The target is dihydroneopterin aldolase from Gallionellaceae.

Target sequence: MPHVQRHEGIKLFAIIGVYEWEREAVRPLVFDVQLASERPLDLDRVEVAGRLSDWLIPCRYRLLEAQAEYLAQCMFRHWACSRVVLGIEKPGALGELARVGIRIARTR

Starting minibinder sequence: GSIEFIITFNPSAPNFAPNPQELLDLLKNMPPEQLKRLVIQFDGVEGGSDEEKIEKFMEAQKPKSPEEAERLRKQFKEFLEGLKEILREVQ

In silico complex, binder last:
């Protein structure tokens, strides 16, 4: 059986979006990460958040889909995981009415 | 690989009723491929029935009169039915 770990509610900042005002400053994003692996991964929330933060430094994507794909590839390159489920939520995208997000699932 | 687009509604949002129709119009204009993969969630309501969603909305809005309460409840019910119709059309 694969080993599964979940790290939810990781709050980080990145440049994301198509509008000019979104390009000018980092925005808060909330990440949910689920990792599956054939062998136990010795990862805790602090390490996962730190790696996500580092990988986000160069990110200037317009679409959440592209950012999510990039991060999933980073995870596969850096960790011996066989499957990732990545959720990214963009608070404030619809003001206080709603939050908008994406969830992807990828297998190595 | 799979992809889901997620919208999580905040039942506590001020002025929810004046804005919901604009959101329904936005959803109606989404490409059908994205609508088929759209997941709608409500903050604080995990997999609940429409009645649970309505009650959470009313608790969060805290209407100050029976007239306001009835208006808000009706508007939210219409919003929920509009969402269902949009999603039903793309099945």
């Amino acid at each position: 059986m694969p080993h599964v770990q979940r790290h939810e509610g990781i709050k980080l900042f990145a440049i994301i979006g198509v509008y000019e005002w979104e390009r000018e400053a980092v925005r808060p994003l909330v990440f949910d990460v689920q990792l599956a692996s054939e062998r136990p991964l010795d990862l805790d929330r602090v390490e996962v958040a730190g790696r996500l933060s580092d990988w986000l430094i160069p990110c200037r994507y317009r679409l959440l889909e592209a950012q999510a794909e990039y991060l999933a590839q980073c995870m596969f390159r850096h960790w011996a995981c066989s499957r990732v489920v990545l959720g990214i939520e963009k608070p404030g995208a619809l003001g206080e009415l709603a939050r908008v997000g994406i969830r992807i699932a990828r297998t190595r | 690989g799979s992809i889901e687009f997620i919208i999580t509604f905040n039942p506590s949002a001020p002025n929810f009723a004046p804005n919901p129709q604009e959101l329904l119009d936005l959803l109606k204009n989404m490409p059908p491929e994205q609508l088929k993969r759209l997941v709608i969630q409500f903050d604080g309501v995990e997999g609940g029935s429409d009645e649970e969603k309505i009650e959470k909305f009313m608790e969060a809005q805290k209407p100050k009169s029976p007239e306001e309460a009835e208006r808000l409840r009706k508007q939210f019910k219409e919003f929920l039915e509009g969402l269902k119709e949009i999603l039903r059309e793309v099945q």

All structures and outcomes described here are computed, and none is confirmed by experiment.

## Mutant 1

The binder substitutions p.Phe9Tyr/p.Ala13Val/p.Asp43Ala alter three contacts. Phe9, in the binder's first strand, rests against target Leu97 and Ala98, while its loop residues Ala13 and Asp43 respectively touch target Glu96 and form a salt bridge with target Arg99.

Introducing these substitutions sharply lowers predicted affinity. No reliable bound arrangement emerges, so their effects cannot be separated. The starting design remains the template, the best design so far on which each mutant is built.

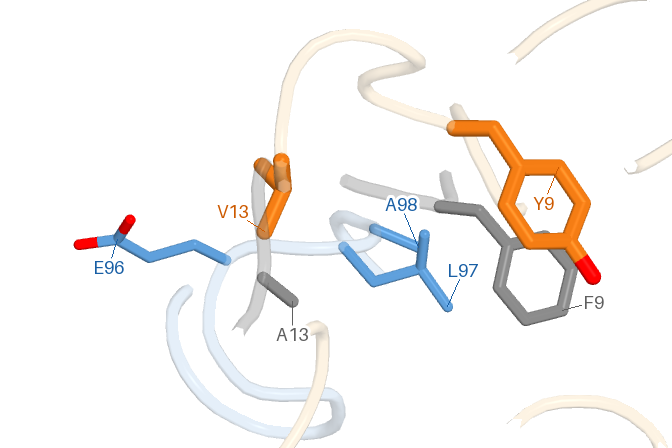
Binder p.Phe9Tyr/p.Ala13Val, with old side chains in gray, new ones in orange, and target Glu96, Leu97 and Ala98 in blue. Each close-up shows one of several predicted models, with close polar atoms joined by dashes; some don't hold up in repeat predictions, and the text doesn't count them.

## Mutant 2

In p.Ile7Met/p.Asp43Val, the binder gives up first-strand Ile7, which grazes target Ala98 and Arg99, and the aspartate paired with that arginine.

With both in place, modelled binding is far weaker than for the template, which is kept. The binder's placement becomes uncertain. Lost charge pairing or methionine's greater flexibility could contribute.

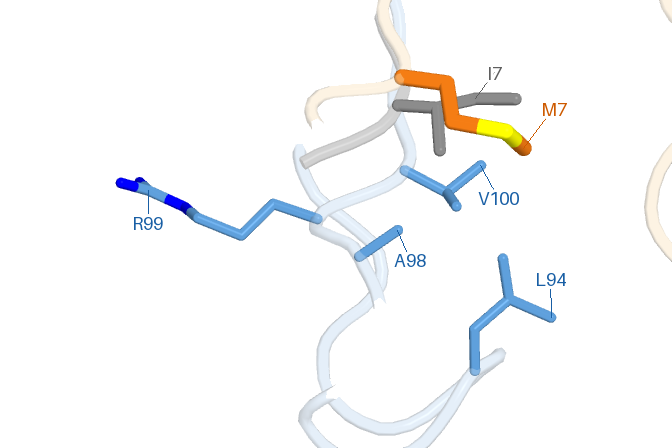
Binder p.Ile7Met with target Leu94, Ala98, Arg99 and Val100.

## Mutant 3

The pair p.Ile3Arg/p.Thr8Ile lies in the binder's first strand. Ile3 sits against target Ile102 and Ile104, and Thr8 meets target Arg99 through packing and a backbone hydrogen bond.

This variant is predicted to bind far worse and is discarded. It has no dependable docking geometry. Placing a charge beside two hydrophobic target residues is a plausible cause.

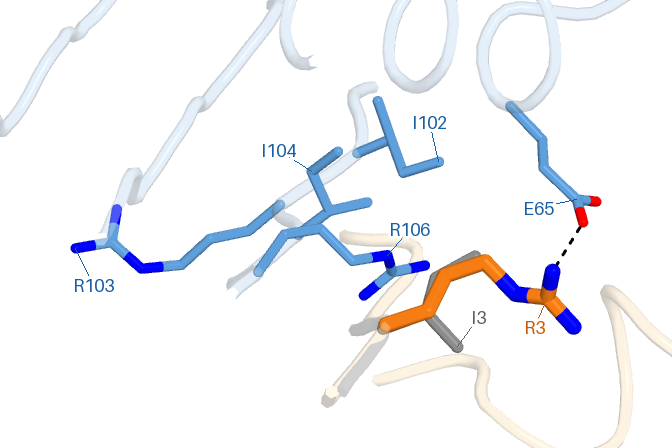
Binder p.Ile3Arg with target Glu65, Ile102, Arg103, Ile104 and Arg106.

## Mutant 4

The substitutions p.Ile6Leu/p.Ile7Gln change strand neighbors. Binder Ile6 hydrogen-bonds to target Gly101, backbone to backbone, and leans on target Arg103, while binder Ile7 brushes target Ala98 and Arg99.

The computed verdict is a severely impaired binder, and the template stands. No clear complex forms, possibly because two β-branched residues, which favor strand geometry, are lost together.

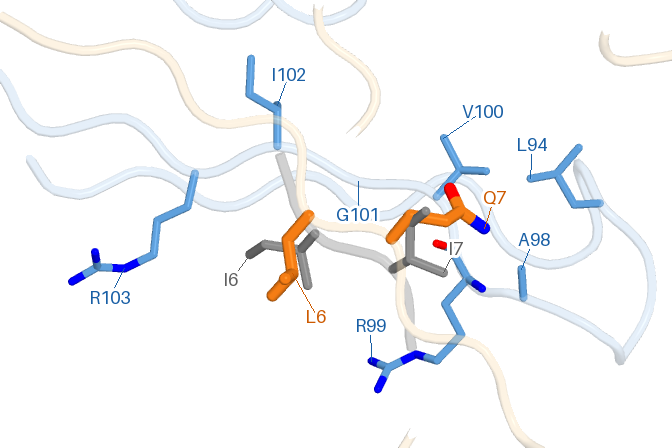
Binder p.Ile6Leu/p.Ile7Gln with target Leu94 and Ala98 through Arg103.

## Mutant 5

In p.Ile3Leu/p.Asn15Gly, the binder isoleucine against target Ile102 and Ile104 changes along with a loop asparagine that has no persistent target contact.

Introducing the pair raises predicted affinity, and this mutant becomes the template. Binder Leu3 lightly touches target Glu65 and Ile102 through Ile104. Binder Gly15 grazes target Leu97, whose packing with binder Leu23 loosens. These contacts do not explain the gain, although glycine may relax the loop.

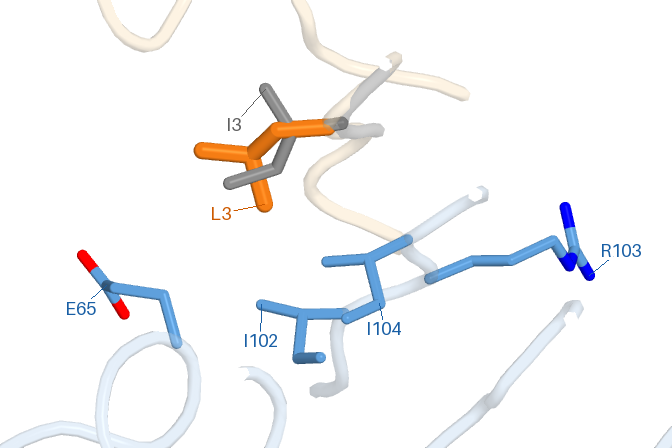
Binder p.Ile3Leu with target Glu65, Ile102, Arg103 and Ile104.

## Mutant 6

The substitutions p.Phe9Trp/p.Ala13Glu enlarge binder Phe9, now against target Ala98, and binder Ala13, against target Glu96 and Leu97.

With these in place, binding is expected to be far weaker than for the template, which stays. The binder cannot be placed reliably. Tryptophan may crowd the site, and glutamate may repel target Glu96.

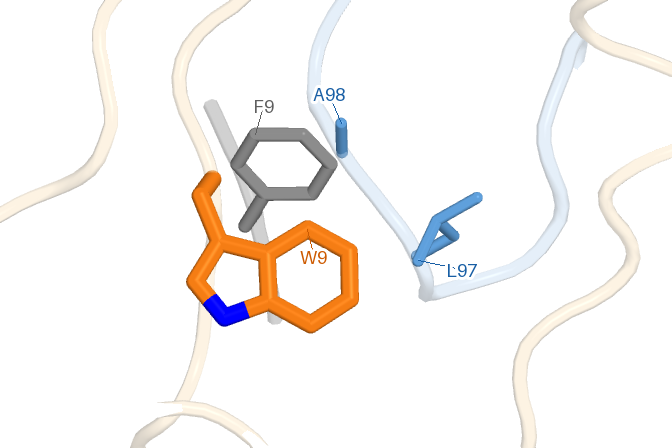
Binder p.Phe9Trp with target Leu97 and Ala98.

## Mutant 7

The set p.Gly1Tyr/p.Ser2Val/p.Gln41Glu alters the binder's N terminus and second strand. Gly1 skims target Ala105 and Arg106, Ser2 hydrogen-bonds to both through its backbone, and Gln41 just reaches target Arg103.

The variant binds far worse in the prediction and is dropped. Yet binder Tyr1 packs and hydrogen-bonds with target Arg106, Val2 keeps the backbone bonds while resting on target Ala105, and Glu41 forms a salt bridge with target Arg103. These added contacts leave the loss unexplained.

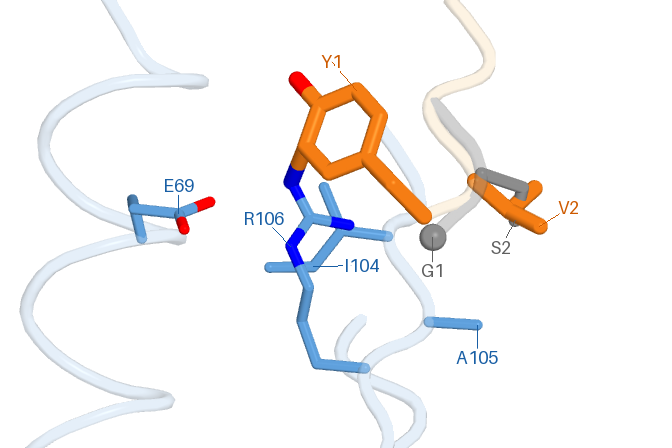
Binder p.Gly1Tyr/p.Ser2Val with target Glu69, Ile104, Ala105 and Arg106.

## Mutant 8

In p.Ile6Val/p.Gly15Tyr, binder Ile6, which contacts target Gly101 and Arg103, shrinks, while binder Gly15, grazing target Leu97, gains a ring.

The predicted verdict is an impaired binder, so neither substitution is kept. Binder Val6 preserves the isoleucine's contacts, but Tyr15 finds no lasting partner and binder Phe5 loses its packing against target Glu65. A stiffer loop or smaller strand residue may shift the fit.

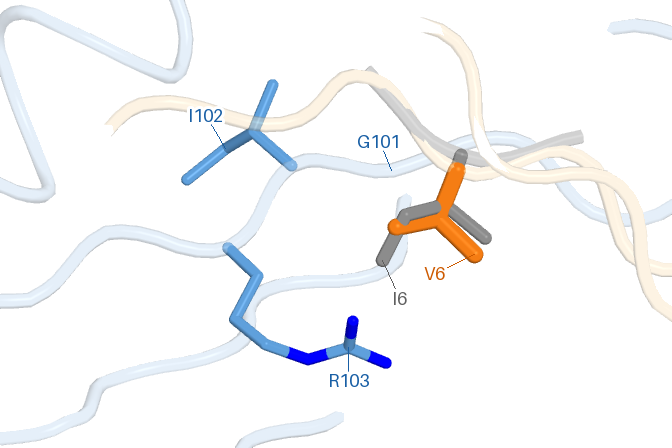
Binder p.Ile6Val with target Gly101, Ile102 and Arg103.

## Mutant 9

The pair p.Phe5Ala/p.Asp43Val replaces a ring on the binder's first strand, lying against target Glu65 and Ile102, and the aspartate bridging to target Arg99.

Introducing both greatly lowers computed affinity, leaving the template unchanged. No trustworthy bound geometry remains. Alanine probably cannot fill the ring's space, though the lost salt bridge may also matter.

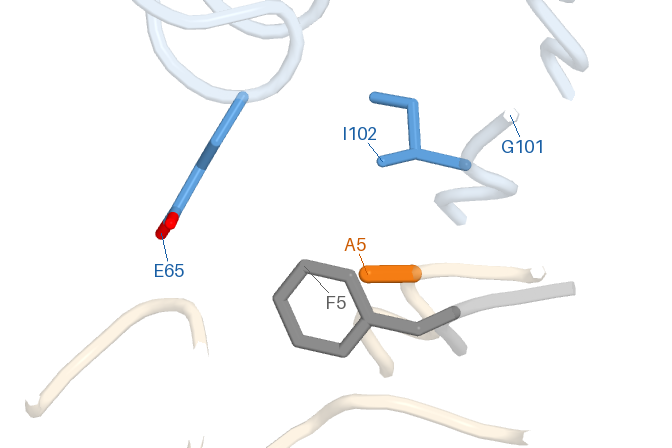
Binder p.Phe5Ala with target Glu65, Gly101 and Ile102.

## Mutant 10

The substitutions p.Leu3Ile/p.Ala13Ser revert binder Leu3, lightly touching target Glu65 and Ile102 through Ile104, and add a hydroxyl to binder Ala13, against target Glu96 and Leu97.

With this pair, predicted binding is weaker than for the template, which is retained. Binder Ile3 packs against target Ile104, and Ser13 keeps the alanine's contacts while hydrogen-bonding to the target Glu96 backbone. The contacts offer no explanation, but the result agrees with mutant 5 in suggesting that leucine suits position 3.

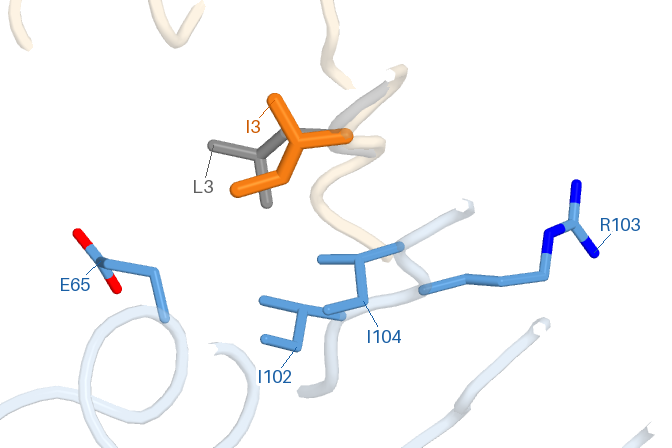
Binder p.Leu3Ile with target Glu65, Ile102, Arg103 and Ile104.

## Mutant 11

In p.Ile6Leu/p.Asp43Trp, the binder changes the isoleucine contacting target Gly101 and Arg103 and the aspartate paired with target Arg99.

This variant is expected to bind worse and is set aside. Binder Leu6 retains its contacts and adds packing against target Gly101. Binder Trp43 only brushes target Arg99, and binder Thr8 no longer packs there, so the loss may arise around that arginine.

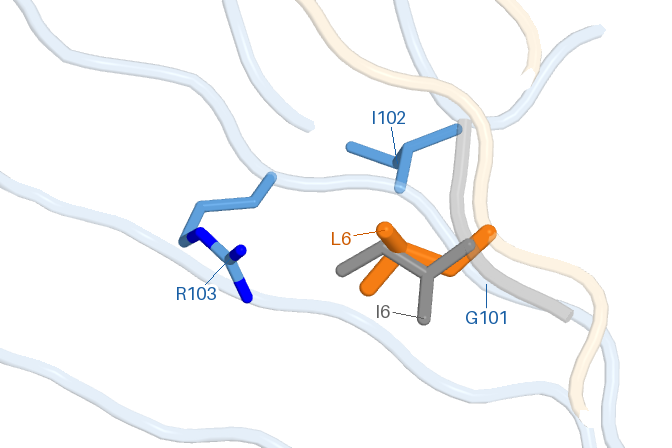
Binder p.Ile6Leu with target Gly101, Ile102 and Arg103.

## Mutant 12

The pair p.Ser2Trp/p.Leu23Trp replaces binder Ser2, whose backbone bonds to target Ala105 and Arg106, and Leu23 in the binder's first helix, which skims target Leu97.

The modelled verdict is a roughly equivalent binder, and the template stays. Binder Trp2 keeps those bonds and covers target Val85 and Arg103 through Ala105, while Trp23 lies against target Leu94, Leu97 and Ala98. The extra contact brings no evident benefit, for reasons that are unclear.

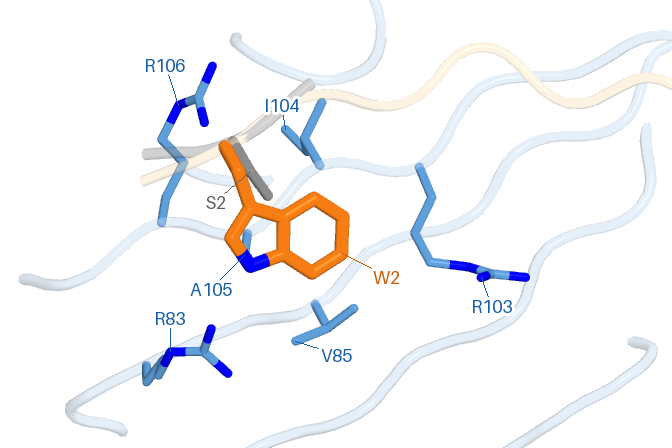
Binder p.Ser2Trp with target Arg83, Val85 and Arg103 through Arg106.

## Mutant 13

The substitutions p.Ile6Trp/p.Pro11Leu change binder Ile6, at target Gly101 and Arg103, and a loop proline without stable target contact.

Introducing them raises predicted affinity, giving a new template. Binder Trp6 keeps the backbone bond to target Gly101 and spreads over target Glu89 and Arg99 through Ile102, while binder Ile7 gains packing against target Val100. The indole plausibly fills the space above the target glycine, which lacks a side chain. Binder Leu11 makes no lasting contact but could act through the loop's shape.

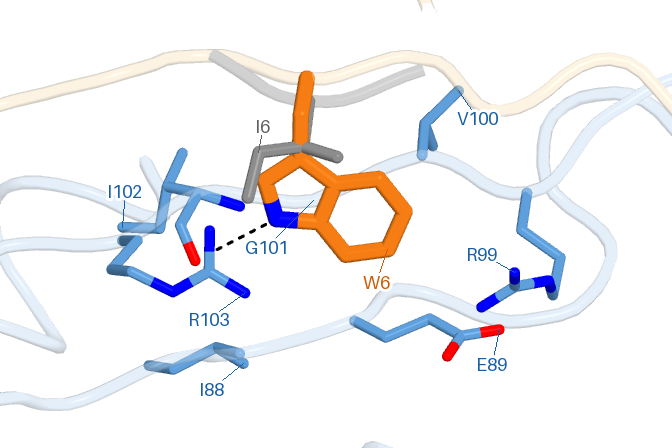
Binder p.Ile6Trp with target Ile88, Glu89 and Arg99 through Arg103.

## Mutant 14

In p.Ala13Phe/p.Asp43Leu, larger hydrophobic residues replace binder Ala13, against target Leu97, and binder Asp43, paired with target Arg99.

With both present, computed binding is far weaker than for the template, which is kept. The complex is poorly defined. Crowding at the loop and loss of charge pairing are both possible causes.

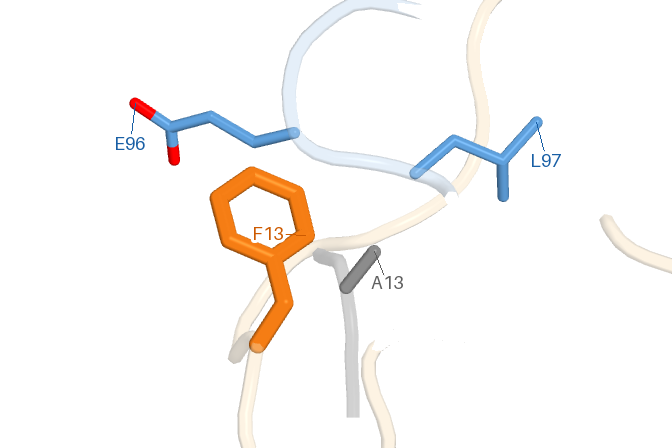
Binder p.Ala13Phe with target Glu96 and Leu97.

## Mutant 15

The set p.Thr8Ile/p.Glu22Phe/p.Leu26Val alters binder Thr8, which packs and shares a backbone bond with target Arg99, and two first-helix residues that make no consistent target contact.

The variant is predicted to bind better and becomes the template. Binder Ile8 retains only the backbone bond. Binder Phe22 settles against target Leu94 and Leu97, Val26 against target Leu94, and Ile7 against target Ala98. Burial of the two target leucines is a likely reason, although no substitution is isolated.

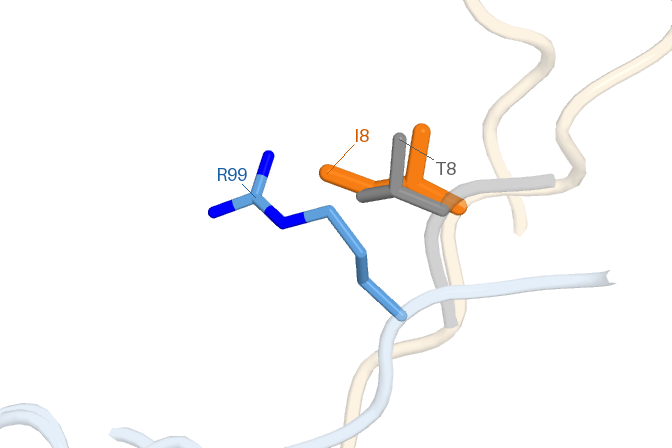
Binder p.Thr8Ile with target Arg99.

## Mutant 16

The pair p.Ile7Asp/p.Gln34Arg places charges at binder Ile7, now against target Ala98 and Val100, and at Gln34 in the binder's second helix, which grazes target Glu65.

The predicted verdict is a severely impaired binder, and the template stands. No convincing bound arrangement appears. Aspartate probably suits neither strand geometry nor these nonpolar neighbors, though the arginine may contribute.

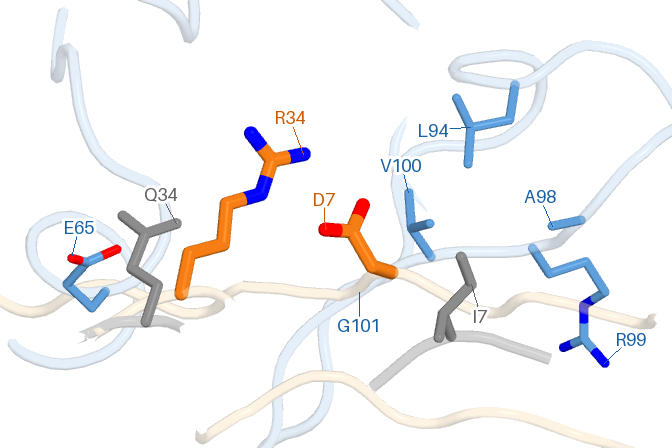
Binder p.Ile7Asp/p.Gln34Arg overlaid on the template's pose, with target Glu65, Leu94 and Ala98 through Gly101.

## Mutant 17

The substitutions p.Trp6Gln/p.Ala13Leu replace binder Trp6, which covers target Glu89 and Arg99 through Ile102 and hydrogen-bonds to the Ile102 backbone, and binder Ala13, against target Glu96 and Leu97.

Introducing them sharply lowers expected affinity, so neither is kept. Binder Gln6 holds only the backbone bond to target Gly101, while Leu13 preserves the alanine's contacts. Binder Leu3 loses packing with target Glu65, as does Ile7 with target Ala98 and Val100. Target Arg99 gains packing from binder Ile8 and a salt bridge from binder Asp43, which apparently cannot offset the missing indole.

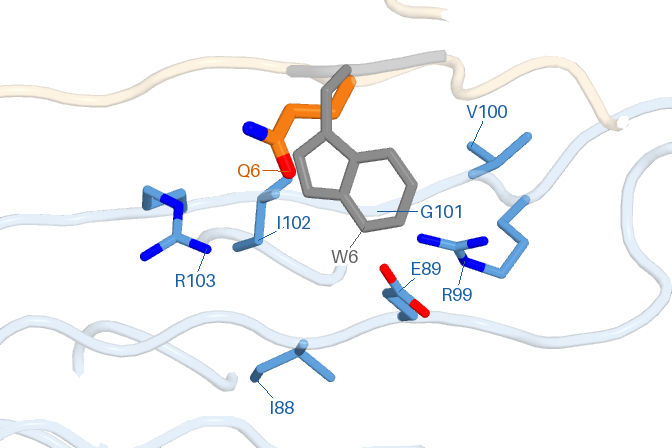
Binder p.Trp6Gln with target Ile88, Glu89 and Arg99 through Arg103.

## Mutant 18

In p.Ile8Thr/p.Phe22Lys, binder Ile8, backbone-bonded to target Arg99, reverts, and lysine replaces the ring covering target Leu94 and Leu97.

With these in place, modelled binding is weaker than for the template, which is retained. Binder Thr8 keeps the bond and Ile7 gains packing with target Leu94, but binder Lys22 makes no persistent contact. Loss of the aromatic cover is the likelier cause.

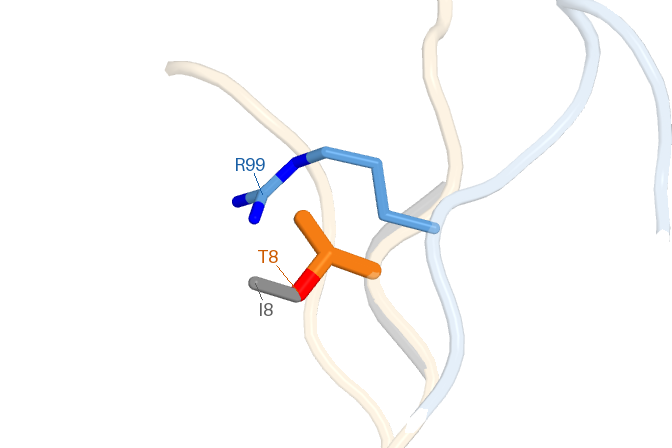
Binder p.Ile8Thr with target Arg99.

## Final design

Mutant 15 is the best design overall and is predicted to bind far better than the start, with a confidently modelled interface. It carries p.Ile3Leu/p.Ile6Trp/p.Thr8Ile/p.Pro11Leu/p.Asn15Gly/p.Glu22Phe/p.Leu26Val.

Final sequence: GSLEFWIIFNLSAPGFAPNPQFLLDVLKNMPPEQLKRLVIQFDGVEGGSDEEKIEKFMEAQKPKSPEEAERLRKQFKEFLEGLKEILREVQ

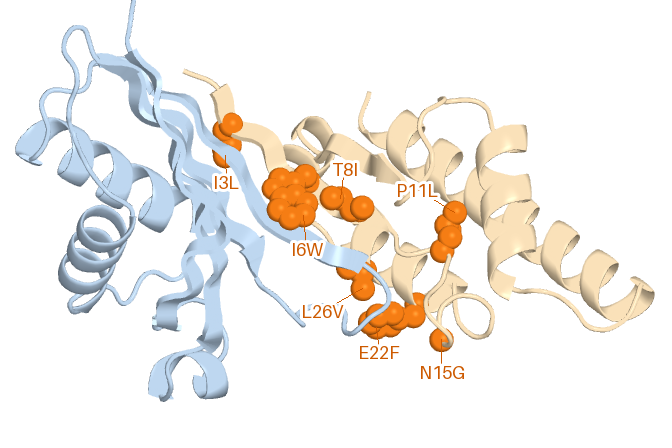
The whole final complex, with the target in pale blue, the binder in pale orange, and side chains that differ from the start as orange spheres.

## What the predictions favor

The predictions favor a binder strand paired with the target's strand. Backbone hydrogen bonds join binder positions 2, 4, 6 and 8 to target Ala105, Arg103, Gly101 and Arg99, respectively, and binder Asn10 continues the pairing to target Leu97.

Along this binder strand, the favored side chains are hydrophobic: leucine at 3 against target Glu65 and Ile104, phenylalanine at 5 against target Glu65 and Ile102, tryptophan at 6 over target Gly101, and isoleucine at 7 against target Ala98 and Val100. On the binder helix, nonpolar Phe22, Leu23 and Val26 cover target Leu94 and Leu97. The binder loop fares best with small residues, alanine at 13 and glycine at 15.

The predictions disfavor charges at binder positions 3, 7 and 22, smaller side chains at 5 and 6, and larger ones at 9 and 13. Every mutant replacing binder Asp43 fares worse, but each carries another substitution, and the final interface lacks that salt bridge. Because substitutions always come in groups, these preferences remain inferences. Added contacts alone, particularly around the binder's N terminus, do not ensure better predicted binding.